# Fitting a nanobody to the strands of a PilZ domain

The surface this nanobody covers, on a bacterial PilZ domain-containing protein, is a patch of beta strands bordered by loops. Valines, a leucine and prolines make much of it hydrophobic, while a glutamate, a glutamine and exposed backbone offer polar partners.

Target sequence: MDRRRQPRVSALLPVRIWGIDANGLPFIQLATAMNISENGALLEGVRCPLRPGEVVDVQYNRMKAEFVVVWAGRAGTHHEGEIGLQSLPAQPCIWDAYLNRAYEFVGEG

Starting nanobody: QVQLQESGGGLVQAGGSLRLSCAASGSISSIDIAGWYRQAPGKQREFVAISVGDIEYYAGSVKGRFTISRDNAKNTVYLQMNSLEPEDTAVYYCNVRAQGEHYWGQGTQVTVSA

Computed backbone of the complex, before any changes:
Amino acid sequence: MDRRRQPRVSALLPVRIWGIDANGLPFIQLATAMNISENGALLEGVRCPLRPGEVVDVQYNRMKAEFVVVWAGRAGTHHEGEIGLQSLPAQPCIWDAYLNRAYEFVGEG
Amino acid sequence: QVQLQESGGGLVQAGGSLRLSCAASGSISSIDIAGWYRQAPGKQREFVAISVGDIEYYAGSVKGRFTISRDNAKNTVYLQMNSLEPEDTAVYYCNVRAQGEHYWGQGTQVTVSA
């Protein structure tokens, strides 16, 4: 398997996110992870300004990890409130159990 | 702690190239995010490129023309800028994140004449 291509799984996972936004202001909010992989996610429902390079802590259930914004939906478009995230090096996969169950349902085990 | 100094800016004609350097005072191998941003007069600072691990991301306006890279032996982050356009005129800033902290350089001016 190509290590640069991670299988993506559709999901609707509640997450808590926090950090410092693009204007230097602290934020904390709930959001939804819509599409996840071992090292990435697409979130929706983000209400603060973020741009590529900003770091966001993401908590799912009892685990948290640091991610960097790599894409942000432009205000006024249908992608408003969406951000693309990639986990920072050496971060745990916070949805490992979810991904493992998804892989078992497709018969890969 | 990390202090950054950009260099390599200057005046160049459209179609030309420049290589920006960002020298770090600490170990660059501990950096988890390296990036370049730019600010033109009267505009907000905008994203140009970031490097996270072995993966690079670019603003659409510079993709294919600019390349971010690192040299850990020299503690330096680079931005290779090819096919420069007058719209690339700005002060370019290096940013790195190390040990949970973001550090900014002082900026280097790039001016692209028609």

Every structure and outcome here reflects a computational prediction of the interface, and none is a laboratory measurement. Residues are numbered sequentially along each chain, without an antibody numbering scheme. Each variant is built on and compared with the baseline, the best design so far.

At the start, the binder's framework residues Tyr37 and Phe47 meet target Pro52. Its three binding loops, CDR1 to CDR3, cover the neighboring strands.

## CDR3 and the surface around target Glu66

Q: What happens with D32N, I33A and R97K?

A: Computed binding goes down sharply. In the baseline, binder Ile33 rests against target Val68 and Leu88, while binder Arg97 touches target Val55 and forms a salt bridge with Glu66. Shorter side chains may weaken both patches, but the variant has no reliable placement to confirm this.

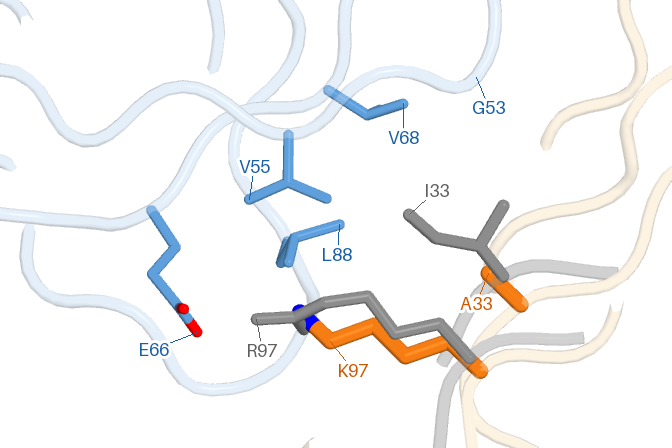
R97K and I33A on the earlier pose near target Val55, Glu66 and Val68, with old side chains gray, new ones orange and target residues blue. Throughout, dashed lines are the polar contacts of just the one model drawn; only those that persist from model to model count as bonds in the text.

Q: How do I55T, R97Y and G100R fare?

A: Computed binding goes up, and this becomes the baseline. Binder Tyr97 keeps the contact with target Val55, reaches Leu88 and hydrogen-bonds to Glu66. The salt bridge to that glutamate passes to binder Arg100, where glycine made no lasting contact. Binder position 55 only grazes target Gln86 either way. The gain plausibly comes from covering more hydrophobic surface while still satisfying the charge.

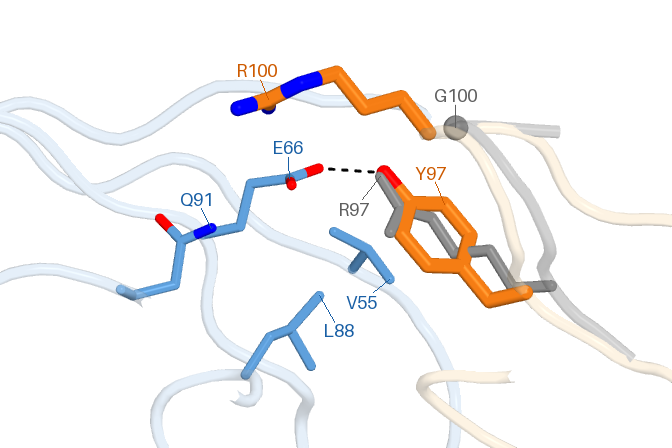
R97Y and G100R beside target Val55, Glu66 and Leu88.

Q: What about D32Q with Y97F?

A: The pair sends computed binding down. Binder Phe97 still lies against target Val55 and Leu88 but lacks the hydroxyl that bonded to Glu66, and binder Arg100 stops packing against that glutamate. These losses seem to outweigh the closer contact of binder Gln32 with target Pro89.

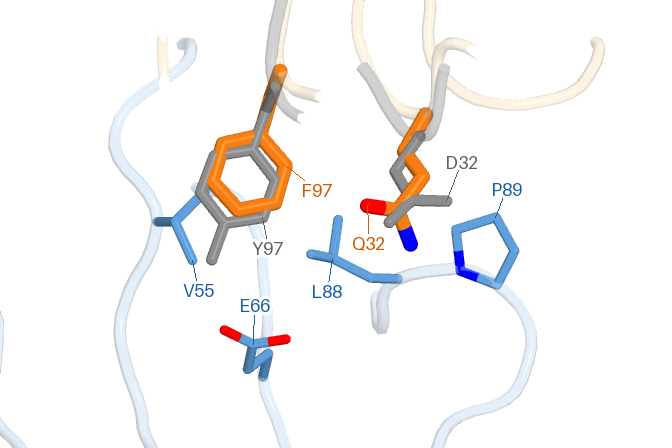
Y97F and D32Q with target Val55, Glu66, Leu88 and Pro89.

Q: Where do D32Q, Y97W and R100F lead?

A: Computed binding goes far down, and no dependable bound structure emerges. The changes remove both the hydroxyl and the positive charge that served target Glu66, so two bulky rings may be poor company for its carboxylate.

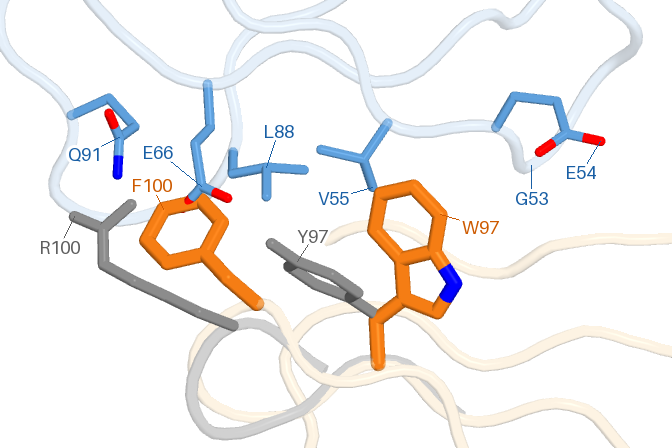
Y97W and R100F overlaid on the earlier pose, near target Val55, Glu66 and Leu88.

## CDR2 and CDR3 around target Pro52 and Gly53

Q: What is the effect of I50A and Y97H?

A: Down goes computed binding, by a wide margin, with the nanobody's position left uncertain. Baseline Ile50 sits against target Pro52 and Gly53. Alanine is probably too short to replace it, and histidine may not match the reach of binder Tyr97.

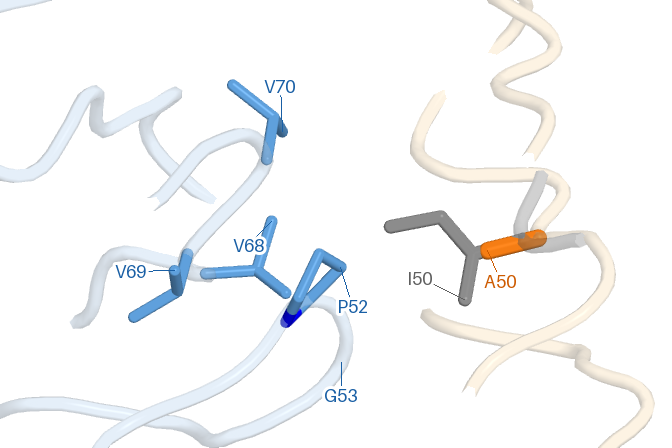
I50A superimposed on the earlier pose, by target Pro52, Gly53 and Val70.

Q: How does the design respond to D32E, I50P and Y97F?

A: Computed binding goes down steeply. The nanobody docks differently, with its Glu32 at target Ile28, its Pro50 at target Pro26 and its Phe97 without a regular partner. Proline lacks a backbone hydrogen-bond donor and could disturb the binder's strand, though its effect is not isolated.

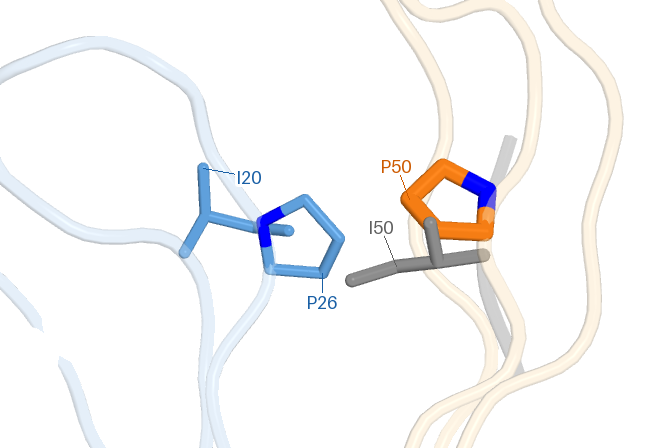
I50P near target Ile20 and Pro26, with the old binder laid onto the new pose.

Q: What do T55S, R100K and H102R do?

A: Computed binding stays about level, so the baseline stands. Binder Lys100 preserves the salt bridge to target Glu66. Faint contacts become hydrogen bonds, from binder Ser55 to target Gln86 and from binder Arg102 to the backbone of target Gly53. The backbone of binder Val52 also bonds to target Gln86. These bonds may do little more than replace ones to water.

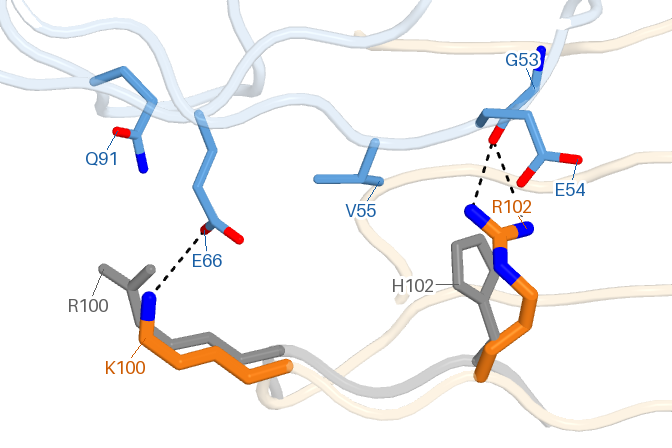
R100K and H102R alongside target Gly53, Val55 and Glu66.

## The binding loops along target Val68, Val70 and Gln86

Q: What follows from G53A, Y57S and Y97F?

A: Computed binding goes down heavily, and the complex cannot be placed with confidence. Baseline Tyr57 covers target Val70 and hydrogen-bonds to Gln86. Serine gives up that ring just as binder Phe97 gives up its hydroxyl, probably loosening two parts of the interface together.

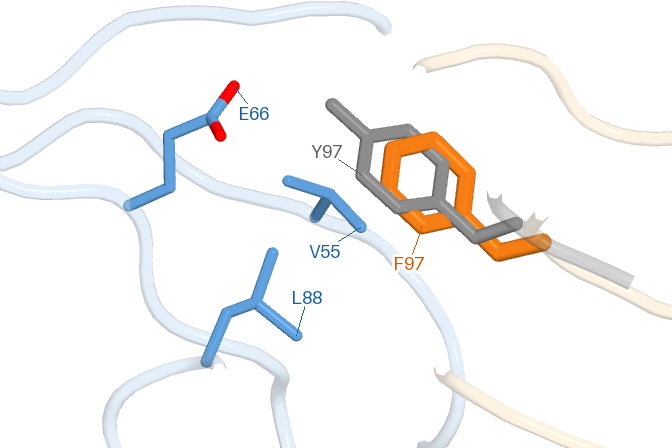
Y97F among target Val55, Glu66 and Leu88.

Q: And G53R combined with Y57W?

A: Computed binding is essentially unchanged, and neither change is kept. Where binder Gly53 only brushed target Pro89, arginine packs against it and hydrogen-bonds to target Asn39, Ser87 and the Leu88 backbone. Binder Trp57 still covers target Val70 and Gln86 but loses the hydrogen bond, while binder Ile50 gains contact with target Val70. The gains and the loss may cancel.

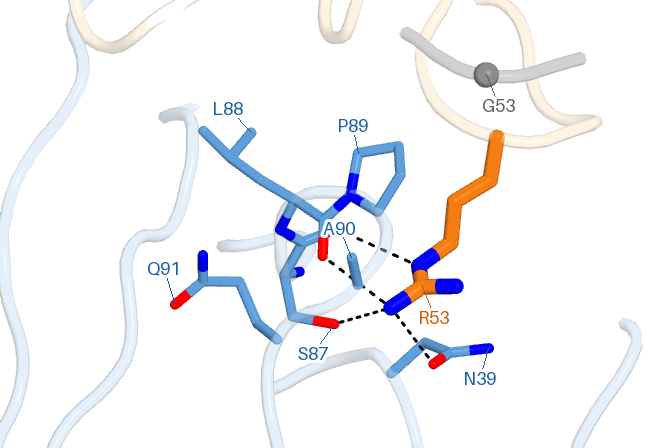
G53R next to target Asn39, Ser87, Leu88 and Pro89.

Q: How do I33V and E101Q compare with the baseline?

A: They take computed binding up, and both carry forward into a new baseline. Binder Val33 retains target Val68 but lets go of Leu88, and binder Ile50 now reaches target Val70. Binder position 101 has no persistent contact before or after. The smaller valine may let the surfaces settle together, or removing a negative charge may help CDR3 approach target Glu66. The contacts do not decide between these.

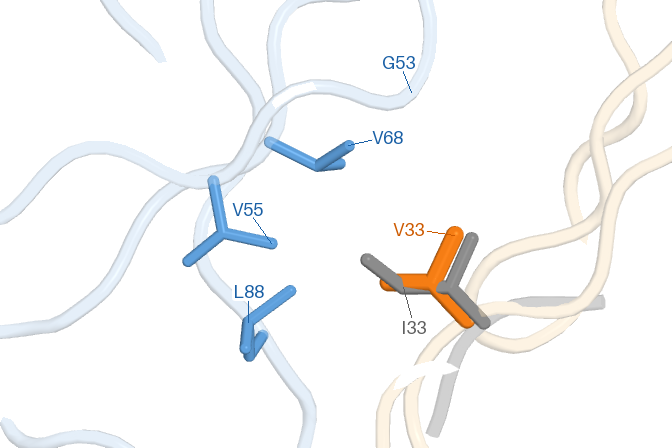
I33V with target Val55, Val68 and Leu88.

Q: What comes of T55F, Y57W and Y97E?

A: Computed binding goes a long way down, leaving no trustworthy structure. Tryptophan at binder position 57 was tolerated in another combination, so suspicion falls on the other changes. Binder Glu97 could repel target Glu66, and binder Phe55 adds bulk where threonine just skimmed target Gln86.

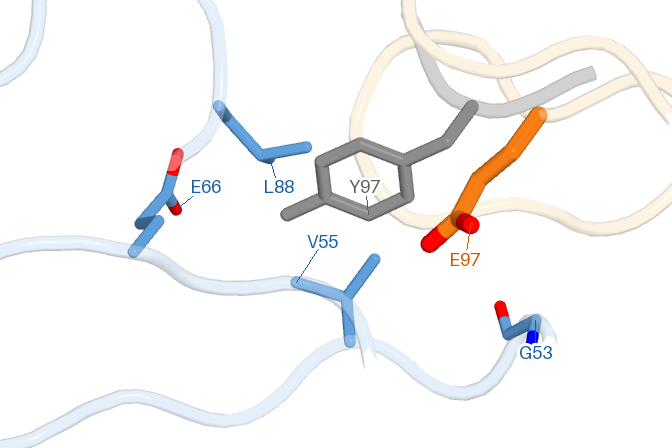
Y97E near target Val55, Glu66 and Leu88.

## Binder position 50 and the target's valine-rich strands

Q: What happens with D32Y and I50V?

A: Computed binding goes down. Binder Tyr32 leans on target Leu88 and Pro89, which aspartate hardly reached. Binder Val50, however, loses target Val70 and only grazes Pro52 and Gly53. Extra contact on the loop apparently cannot repay looser packing on the strands.

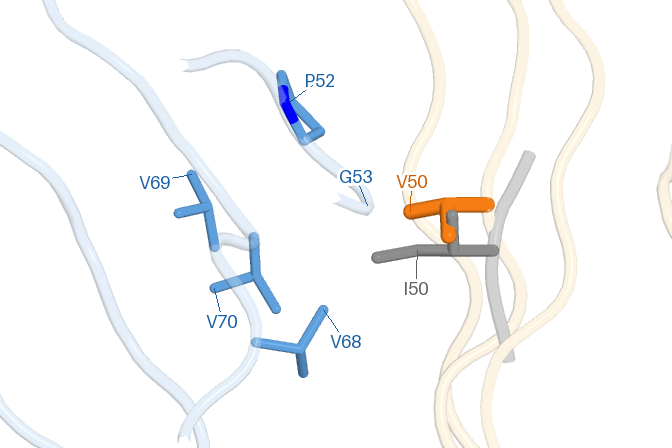
I50V opposite target Pro52, Gly53 and Val70.

Q: How do Y57N and Y97V fare together?

A: This variant drives computed binding far down. Binder Asn57 stays on target Val70 and bonds to its backbone in place of Gln86. Binder Val97 keeps target Val55 but loses Glu66 and Leu88. Although binder Thr55 gains contact with target Gln86, binder Ile50 leaves target Pro52 and Gly53, suggesting that the disruption spreads beyond the changed sites.

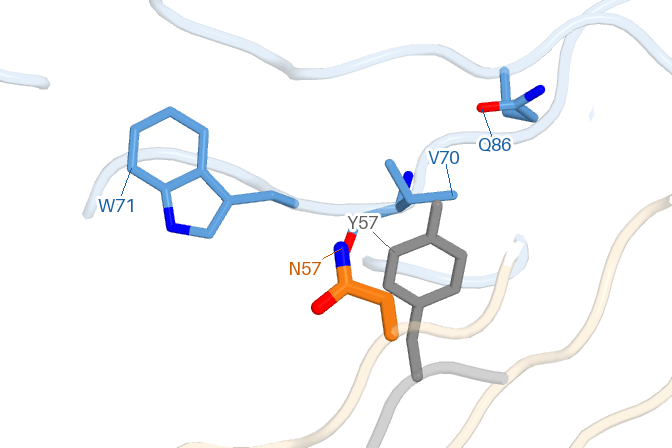
Y57N beside target Val70, Trp71 and Gln86.

Q: What about I50Q with G53Y?

A: Computed binding goes down markedly. Binder Gln50 trades isoleucine's packing against target Pro52, Gly53 and Val70 for a hydrogen bond to the Val69 backbone. That looks like a poor exchange on a nonpolar patch, even with binder Tyr53 now resting on target Pro89.

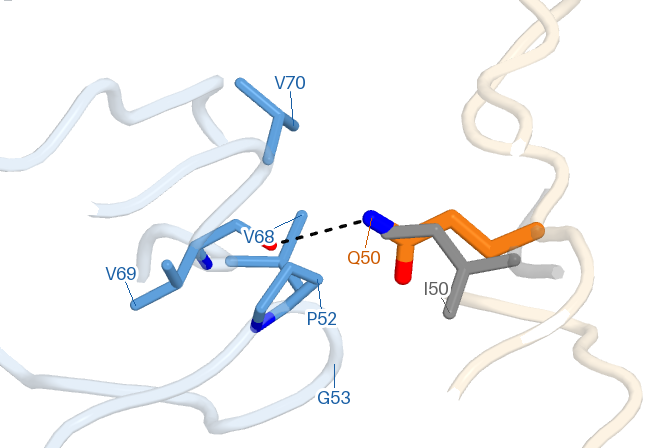
I50Q with target Pro52, Gly53, Val69 and Val70.

Q: Where do I50P, Y57S and Y97D take the design?

A: Computed binding goes down drastically. The nanobody shifts to another pose, with its Pro50 just touching target Ile28 and Gln59, its Ser57 bonding to target Gln59 and its Asp97 pairing with target Arg47. Too little hydrophobic contact seems to remain to hold the original site.

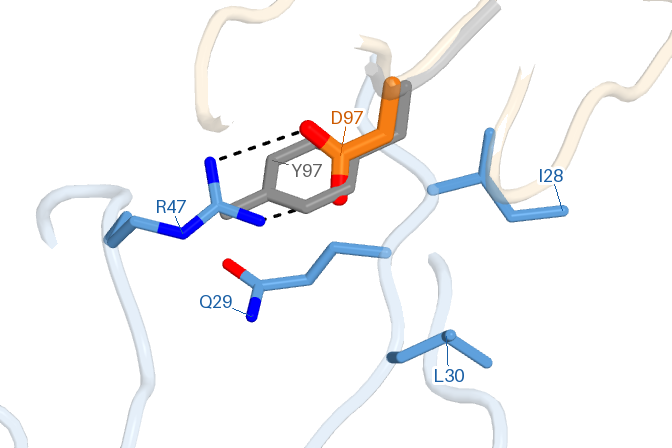
Y97D near target Gln29 and Arg47, with the old binder superimposed on the new pose.

Q: What is the effect of I50L, V52I and Y97I?

A: Together they push computed binding sharply down. Binder Leu50 retains only target Val70, binder Ile52 moves from target Val68 to Gln86 and Leu88, and binder Ile97 holds only target Val55. All three replacements are hydrophobic, which suggests that shape and a partner for target Glu66 matter too.

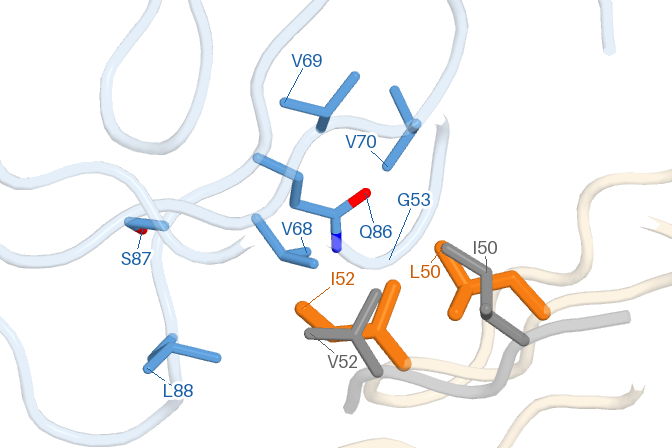
V52I and I50L across from target Val68, Val70, Gln86 and Leu88.

## The whole interface

The best design carries I33V, I55T, R97Y, G100R and E101Q. Its computed binding is far above the starting nanobody's, and its interface is predicted with confidence.

Final nanobody: QVQLQESGGGLVQAGGSLRLSCAASGSISSIDVAGWYRQAPGKQREFVAISVGDTEYYAGSVKGRFTISRDNAKNTVYLQMNSLEPEDTAVYYCNVYAQRQHYWGQGTQVTVSA

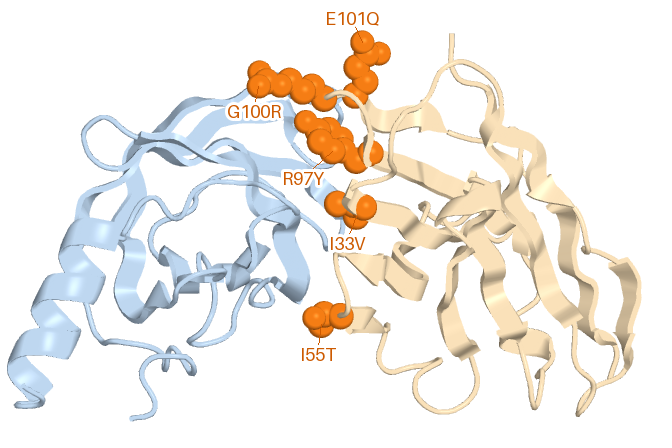
The final complex, with the target pale blue, the binder pale orange and side chains that differ from the start as orange spheres.

The predictions favor closely fitted hydrophobic side chains flanked by tyrosines, although changes always come in groups, so individual roles are inferred. Binder Val33 and Val52 cover target Val68, while binder Ile50 spans target Pro52, Gly53 and Val70. The binder's Phe47 rests on target Pro52 and its Tyr37 bonds to that proline's backbone, with neither position varied.

Binder position 97 favors tyrosine, whose ring covers target Val55 and Leu88 while its hydroxyl can reach Glu66. Binder position 57 suits an aromatic ring over target Val70, with tyrosine adding a bond to Gln86. Arginine or lysine at binder position 100 can pair with target Glu66, though that bridge is not among the final design's main contacts.

The predictions argue against replacing binder Ile50 or Tyr97, even with close relatives, and against shrinking Tyr57: every variant that does so has lower computed binding. They also give no reason to trade this packing for extra hydrogen bonds or contacts at the rim.